The target is a peptidyl-prolyl cis-trans isomerase from Gammaproteobacteria.

Target sequence: MSSKEDKIKCESVDQLDQIQIVEGLKAKILKKGFGRAAVKGDYAKTNVWLWLYDESSENNRGKFIWESGSSPFEFQLGANQVIKGWDLGVPCMLEGETRELIIDGDLAYGSSGAGEIPPDATLIFVIELLKLTATD

Starting binder sequence: QFFASFSPEEQENFLESFMQFYEAFMELVEELKNASGEEYEKKAKRLENYVLMFPGFVRFMEELEAQ

Structure prediction before any mutation:
């Protein structure tokens, strides 16, 4: 069973424009969801778009890296499977919500980078939360 | 260091999920061996993106290879 900290209220999800979740991680709701909120341990099924963050580009979306396309991306939330920024930024998303995350390199692929992602790159993700499946 | 920093419960859960990931990863690799032309390129891209999006599992595989 998760700790009391893992059941933190999702009050900030309902408010707004861009917010800072923690140092190096900003979130913005693009489309409100109406389902239940994602919690640690859930299996999440998502549509995903990924760009390198670029301050001079429109909507800060620089080089396009990847999208899930017709094959939704599935992962277990809070389980260290994906980058840290996702494990911190996806909790409290409502089923049906689309959220934009701006993730500093320290919460992403770090100084090593990955594939087309250079060292220390700040990333911008758009994540549509399609389905949550709870775990016991 | 990565895996070793997890609690024992986290390690057990991670390993269970990792085995599922690894089976799916190997299935994609096998599908790629049987693909050609445009289908090969599509499957190769899927494999690359699958690896990109699961850095935790990839890091664990790298730790295993270093042993």
């Amino acid at each position: 069973m998760s700790s009391k900290e893992d059941k933190i209220k999702c009050e900030s999800v309902d408010q707004l424009d861009q917010i800072q979740i923690v140092e190096g991680l900003k979130a913005k709701i693009l489309k409100k969801g109406f389902g239940r909120a994602a919690v640690k341990g859930d299996y999440a099924k998502t549509n995903v778009w990924l760009w390198l963050y670029d301050e001079s580009s429109e909507n800060n979306r620089g080089k396009f890296i990847w999208e899930s396309g017709s094959s939704p991306f599935e992962f277990q939330l809070g389980a260290n499977q994906v980058i840290k920024g996702w494990d911190l930024g996806v909790p409290c998303m409502l089923e049906g919500e689309t959220r934009e995350l701006i993730i500093d390199g320290d919460l992403a692929y770090g100084s090593s980078g990955a594939g087309e992602i250079p060292p220390d790159a700040t990333l911008i993700f758009v994540i549509e939360l399609l389905k949550l499946t709870a775990t016991d | 260091q990565f895996f070793a920093s997890f609690s024992p419960e986290e390690q057990e859960n991670f390993l269970e999920s990792f085995m599922q990931f690894y089976e799916a990863f190997m299935e994609l690799v096998e599908e790629l061996k049987n693909a050609s032309g445009e289908e090969y390129e599509k499957k190769a891209k899927r494999l690359e993106n699958y690896v990109l999006m699961f850095p935790g599992f990839v890091r664990f595989m790298e730790e295993l290879e270093a042993q």

All structures and effects on binding described here come from computational prediction, not from experiments.

## Variant 1: F14L and S17G

The starting design is the first reference. In its first helix, F14 grazes target A79 and N80, while S17 lies lightly against target Q76 and Q81. With F14L and S17G together, the design ranks far worse, and no reliable binding pose emerges. Lost aromatic bulk or a helix loosened by glycine could be responsible, but the pair does not separate these effects.

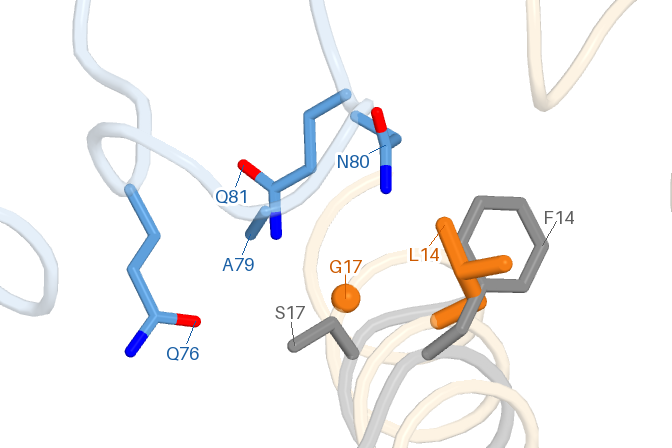
F14L and S17G are shown near target Q76, A79, N80 and Q81, with old side chains in gray, new ones in orange and target residues in blue. In every panel, a dashed line is a polar contact in that particular model; only those that persist from model to model count as bonds in the text.

## Variant 2: N49E

Binder N49, in the second helix, rests against target W66. Predicted affinity holds steady with N49E, and the reference stays. Glutamate meets the same tryptophan, suggesting that this contact is indifferent to the added charge.

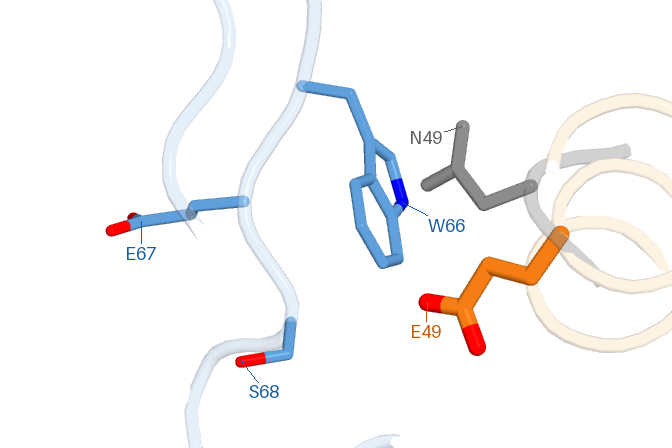
N49E is shown with target W66, E67 and S68.

## Variant 3: G56T

In the binder's third helix, G56 forms a hydrogen bond with target Q81, backbone to backbone. G56T is computed to be unfavorable, and the binder's placement becomes uncertain. Glycine lets two backbones approach closely, so threonine's branched side chain probably gets in the way.

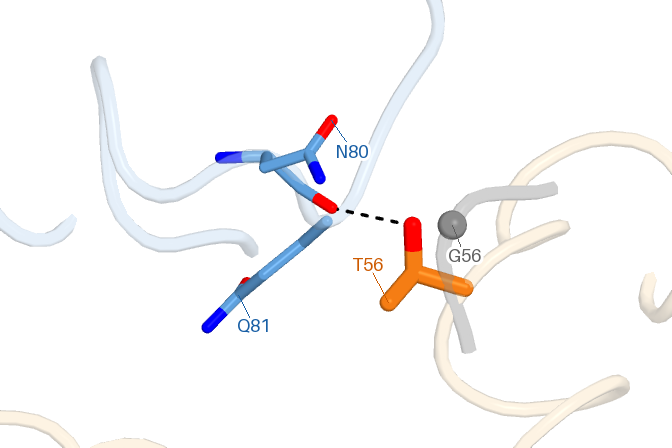
G56T is shown beside target N80 and Q81.

## Variant 4: F6M

F6 sits in a loop near the binder's N-terminus and leans on target N80. Predicted affinity falls sharply with F6M, leaving no dependable model of the complex. Flexible methionine may hold this loop less well than the ring does, though the contact with N80 alone hardly explains so large an effect.

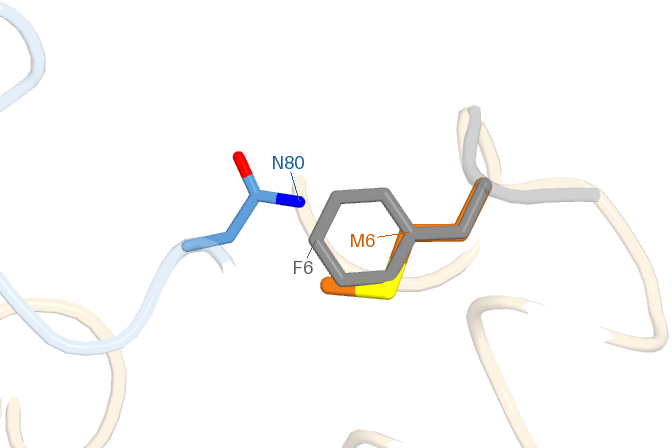
F6M is overlaid on the earlier design's pose, next to target N80.

## Variant 5: M53W and F57H

Binder M53, at the end of the second helix, nestles among the target aromatics W66, F73, W86 and F125. F57, in the third helix, lies against target Q81. The combination of M53W and F57H ranks much worse and yields no trustworthy pose. Rigid tryptophan may overfill a pocket that suits pliable methionine, but the more polar histidine could also contribute.

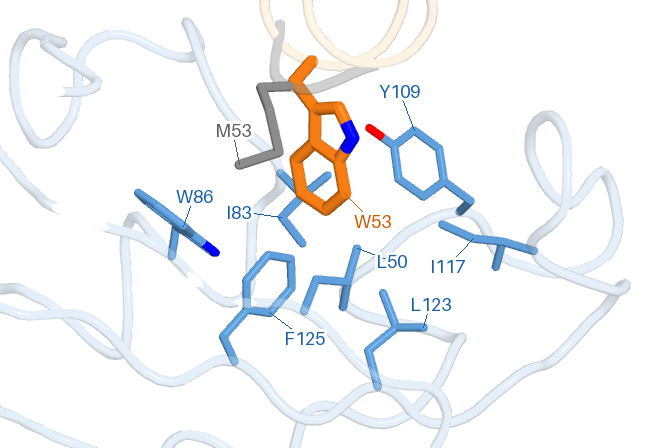
M53W is shown among target L50, I83, W86, Y109, I117, L123 and F125.

## Variant 6: L52M

Binder L52, in the second helix, touches target Y109 and A114, and its backbone hydrogen-bonds to Y109. Predicted affinity rises with L52M, and this variant becomes the reference.

Methionine keeps both interactions with Y109 and trades A114 for target I65, W66 and I117. Its longer, unbranched chain probably reaches further across this hydrophobic patch. Elsewhere, binder S17 gains a hydrogen bond to target Q81 and binder K45 a salt bridge to target E116, while binder P55 loses contact with target Y109.

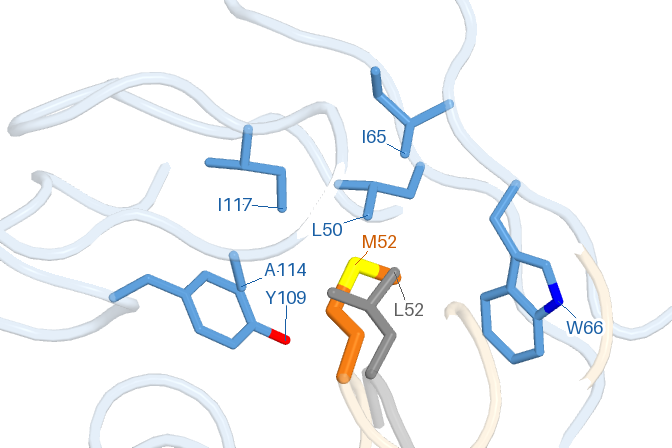
L52M is shown with target L50, I65, W66, Y109, A114 and I117.

## Variant 7: F6L

In the reference, which now carries M52, binder F6 still leans on target N80. F6L ranks about level and is not carried forward.

Leucine makes no persistent target contact. Binder F2 picks up target A79, the hydrogen bond from S17 to target Q81 disappears, and binder E48 approaches the similarly charged target E116. Contact from position 6 therefore seems dispensable. Why leucine is tolerated when methionine was not is unclear, and the two were tried on different references.

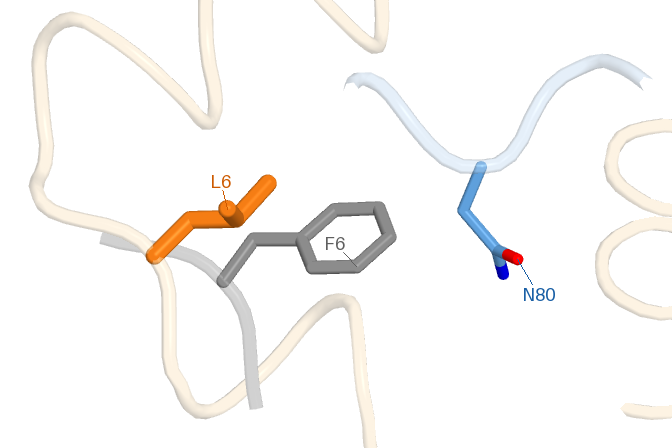
F6L is shown near target N80.

## Variant 8: N13V

N13, in the binder's first helix, only brushes target Q76. N13V is computed to be neutral, so the reference is unchanged. Valine's contact with Q76 is just as faint, and this peripheral position apparently gains little from becoming hydrophobic.

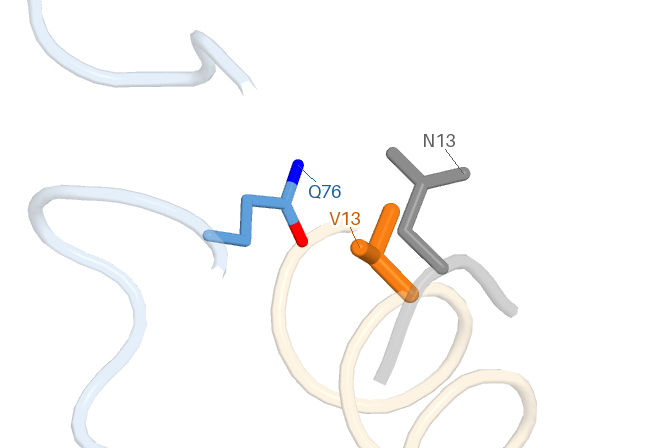
N13V is shown near target Q76.

## Variant 9: F2Y

In the binder's N-terminal loop, F2 rests on target N80. Adding a hydroxyl through F2Y makes predicted affinity fall steeply, and the complex can no longer be modelled with confidence. The hydroxyl might be crowded or lack a polar partner, but the contacts do not establish a cause.

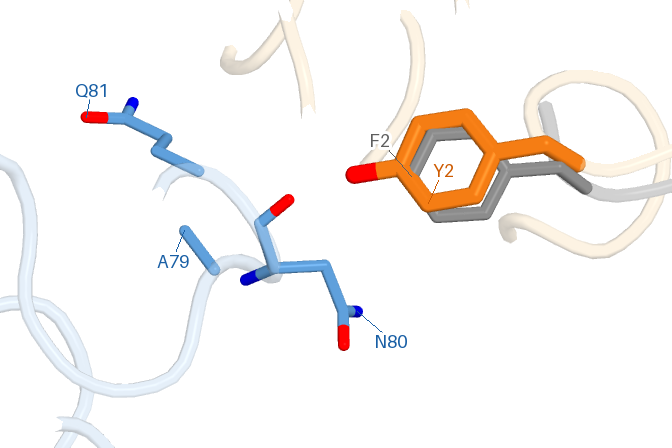
F2Y is overlaid on the earlier design's pose, near target A79, N80 and Q81.

## Variant 10: F54Y

F54, in the loop between the binder's second and third helices, contacts target F73, Q81 and V82. The F54Y variant ranks better and takes over as the reference, carrying both M52 and Y54.

Tyrosine stays against F73, gives up Q81 and V82, and hydrogen-bonds to the backbone of target E74. That strand appears to offer the hydroxyl a ready partner, so one side chain supplies both aromatic packing and a directional bond. The gain comes even though binder E48 moves close to target E116, another acidic residue.

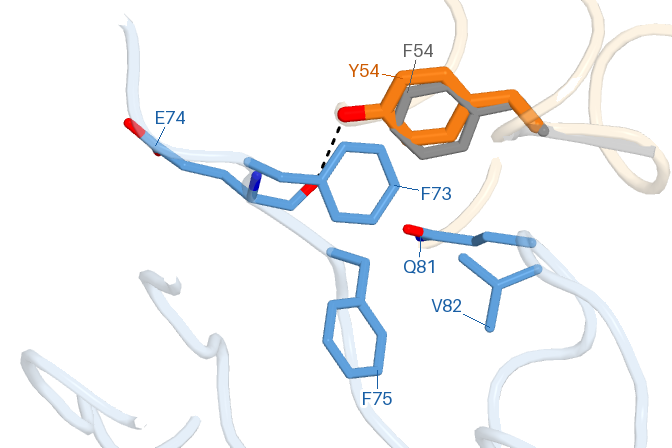
F54Y is shown with target F73, E74, F75, Q81 and V82.

## Variant 11: F14W

Binder F14 makes only glancing contact with target A79 and N80. Enlarging its ring through F14W leaves predicted affinity essentially unchanged, and the reference keeps phenylalanine.

Tryptophan settles against A79 and hydrogen-bonds to its backbone. Meanwhile, binder F6 shifts from target N80 to A79, and binder E10 loses its salt bridge with target K40. The gains and losses plausibly cancel.

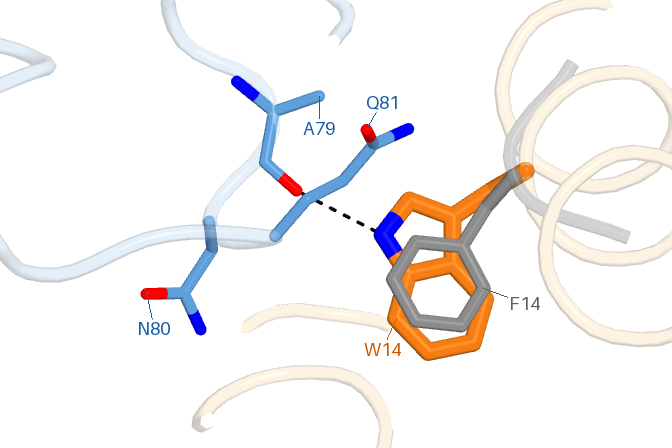
F14W is shown beside target A79, N80 and Q81.

## Variant 12: M52G

In the current reference, binder M52 lies against target I65, Y109 and I117, with its backbone hydrogen-bonded to Y109. M52G is computed to be strongly unfavorable.

The hydrogen bond survives, but the side-chain packing vanishes, and separating binder E48 from target E116 does not make up for it. With methionine ahead of leucine and glycine far behind, this position appears to reward hydrophobic reach. Glycine may also weaken the helix.

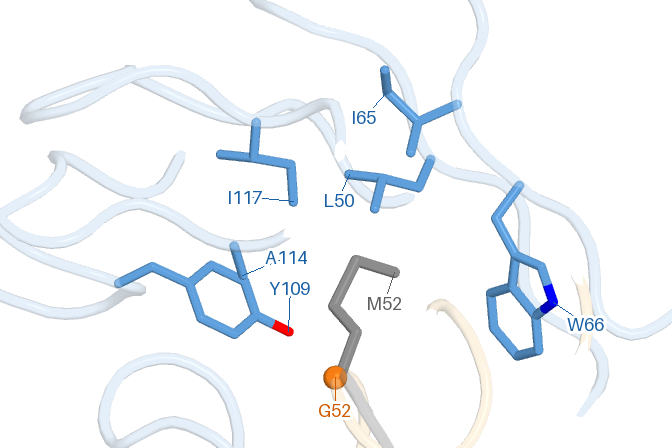
M52G is shown with target L50, I65, W66, Y109, A114 and I117.

## Variant 13: F14L and E48L

Binder F14 skims target A79 and N80, while E48, in the second helix, touches target G115 and sits near the negative charge of E116. Together, F14L and E48L rank far below the reference, with no credible pose. Removing a repulsion might be expected to help, but any such benefit is hidden here. F14L is shared with variant 1, which makes it a suspect without clearing E48L.

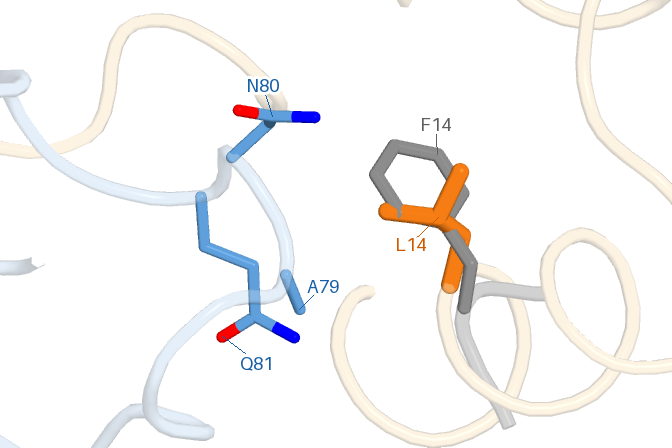
F14L is shown near target A79, N80 and Q81.

## Variant 14: F14V

F14V places a small, branched side chain where the binder's ring grazes target A79 and N80. Predicted affinity falls a long way, and the binding arrangement is unresolved. Such light contacts do not account for this. The ring may instead support the binder's own fold, a role tryptophan could also fill.

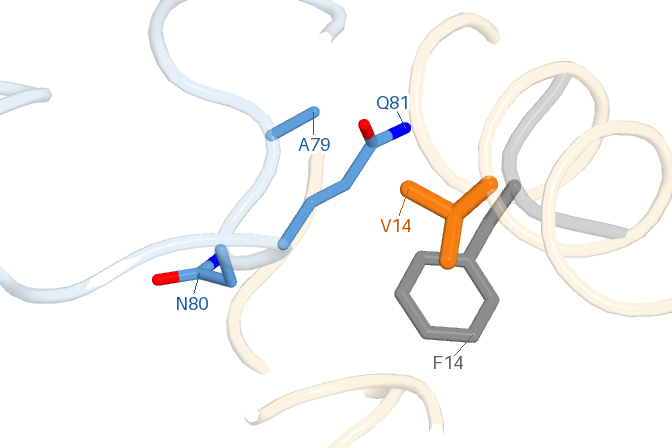
F14V is overlaid on the earlier design's pose, near target A79, N80 and Q81.

## Variant 15: K43Y

K43, in the binder's second helix, has no lasting contact with the target. The ranking hardly moves with K43Y, and the reference stands. Tyrosine finds no steady partner either, as expected for a position outside the interface.

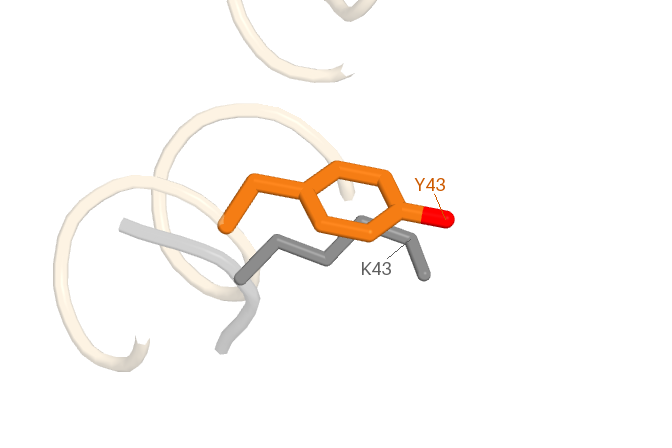
K43Y is shown with no target residue close enough to draw.

## Variant 16: F14L

Here F14L is made alone, replacing the binder ring that brushes target A79 and N80. It is computed to be highly unfavorable.

Leucine retains a faint contact with A79, but further away, binder M52 loses target I117 and binder E48 withdraws from target G115 and E116. These distant changes suggest that an aromatic ring at position 14 helps position the rest of the binder. F14L alone could thus account for the outcomes of variants 1 and 13.

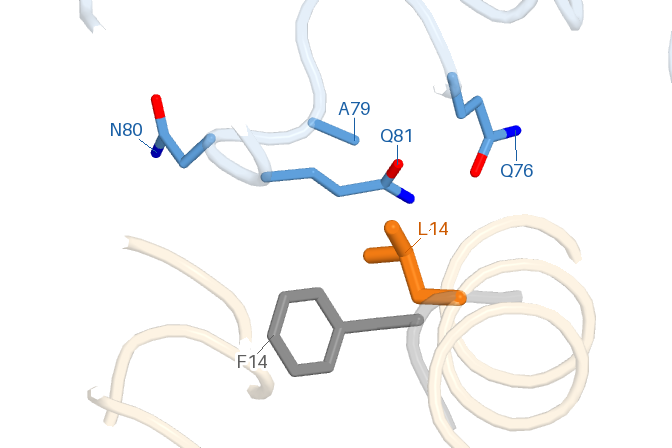
F14L is shown with target Q76, A79, N80 and Q81.

## Variant 17: V51K and F57L

Binder V51, in the second helix, has no consistent target contact, and F57 lies against target Q81. With V51K and F57L, predicted affinity rises, and both substitutions enter the reference.

K51 remains clear of the target, and L57 keeps the contact with Q81. Binder F14 now also rests on Q81, binder F6 moves from target N80 to A79, and binder E48 is no longer close to target E116. The smaller leucine may make room around Q81, or lysine may favorably offset nearby negative charge. Neither substitution is tested alone, so the credit belongs to the pair.

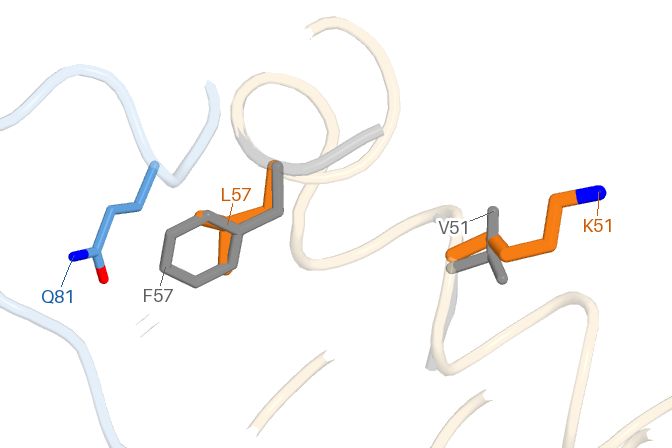
F57L and V51K are shown with target Q81.

## What the target favors

The best design overall is variant 17, which carries V51K, L52M, F54Y and F57L. It ranks far better than the starting design, and its interface is predicted with confidence.

Final binder sequence: QFFASFSPEEQENFLESFMQFYEAFMELVEELKNASGEEYEKKAKRLENYKMMYPGLVRFMEELEAQ

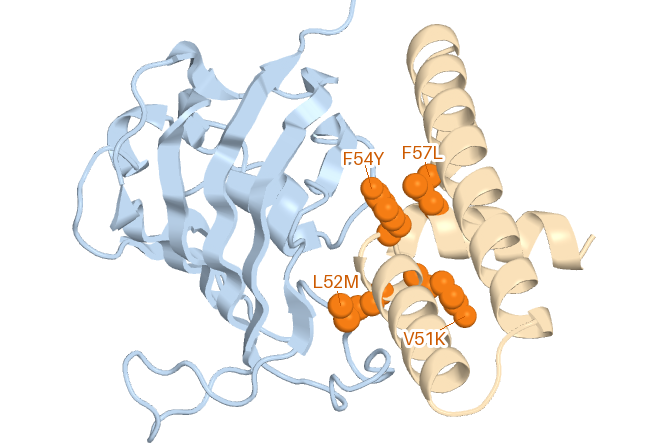
The final complex is shown with the target in pale blue, the binder in pale orange and side chains that differ from the start as orange spheres.

The predictions favor an interface centered on binder positions 52 to 57. Position 52 suits a long, flexible hydrophobic side chain, with methionine covering target L50, I65, W66, Y109 and I117. M53 occupies the aromatic pocket of target W66, F73, W86 and F125, although its only replacement came in a pair. Position 54 prefers tyrosine, which meets target F73 and the backbone of E74. P55, never varied, rests on target V82 and I83. Glycine at 56 permits the backbone hydrogen bond to target Q81, and leucine at 57, introduced alongside K51, lies against that same glutamine.

Around this center, the predictions favor phenylalanine at binder position 2 and an aromatic ring at 14. The final model also has salt bridges from binder E10 and K45 to target K40 and E116, respectively, though neither is tested directly. Binder positions 13, 43 and 49 tolerate the substitutions tried without benefiting from them.

The computed results argue against leucine or valine at 14, glycine at 52, threonine at 56, tyrosine at 2, methionine at 6, and the pairing of M53W with F57H.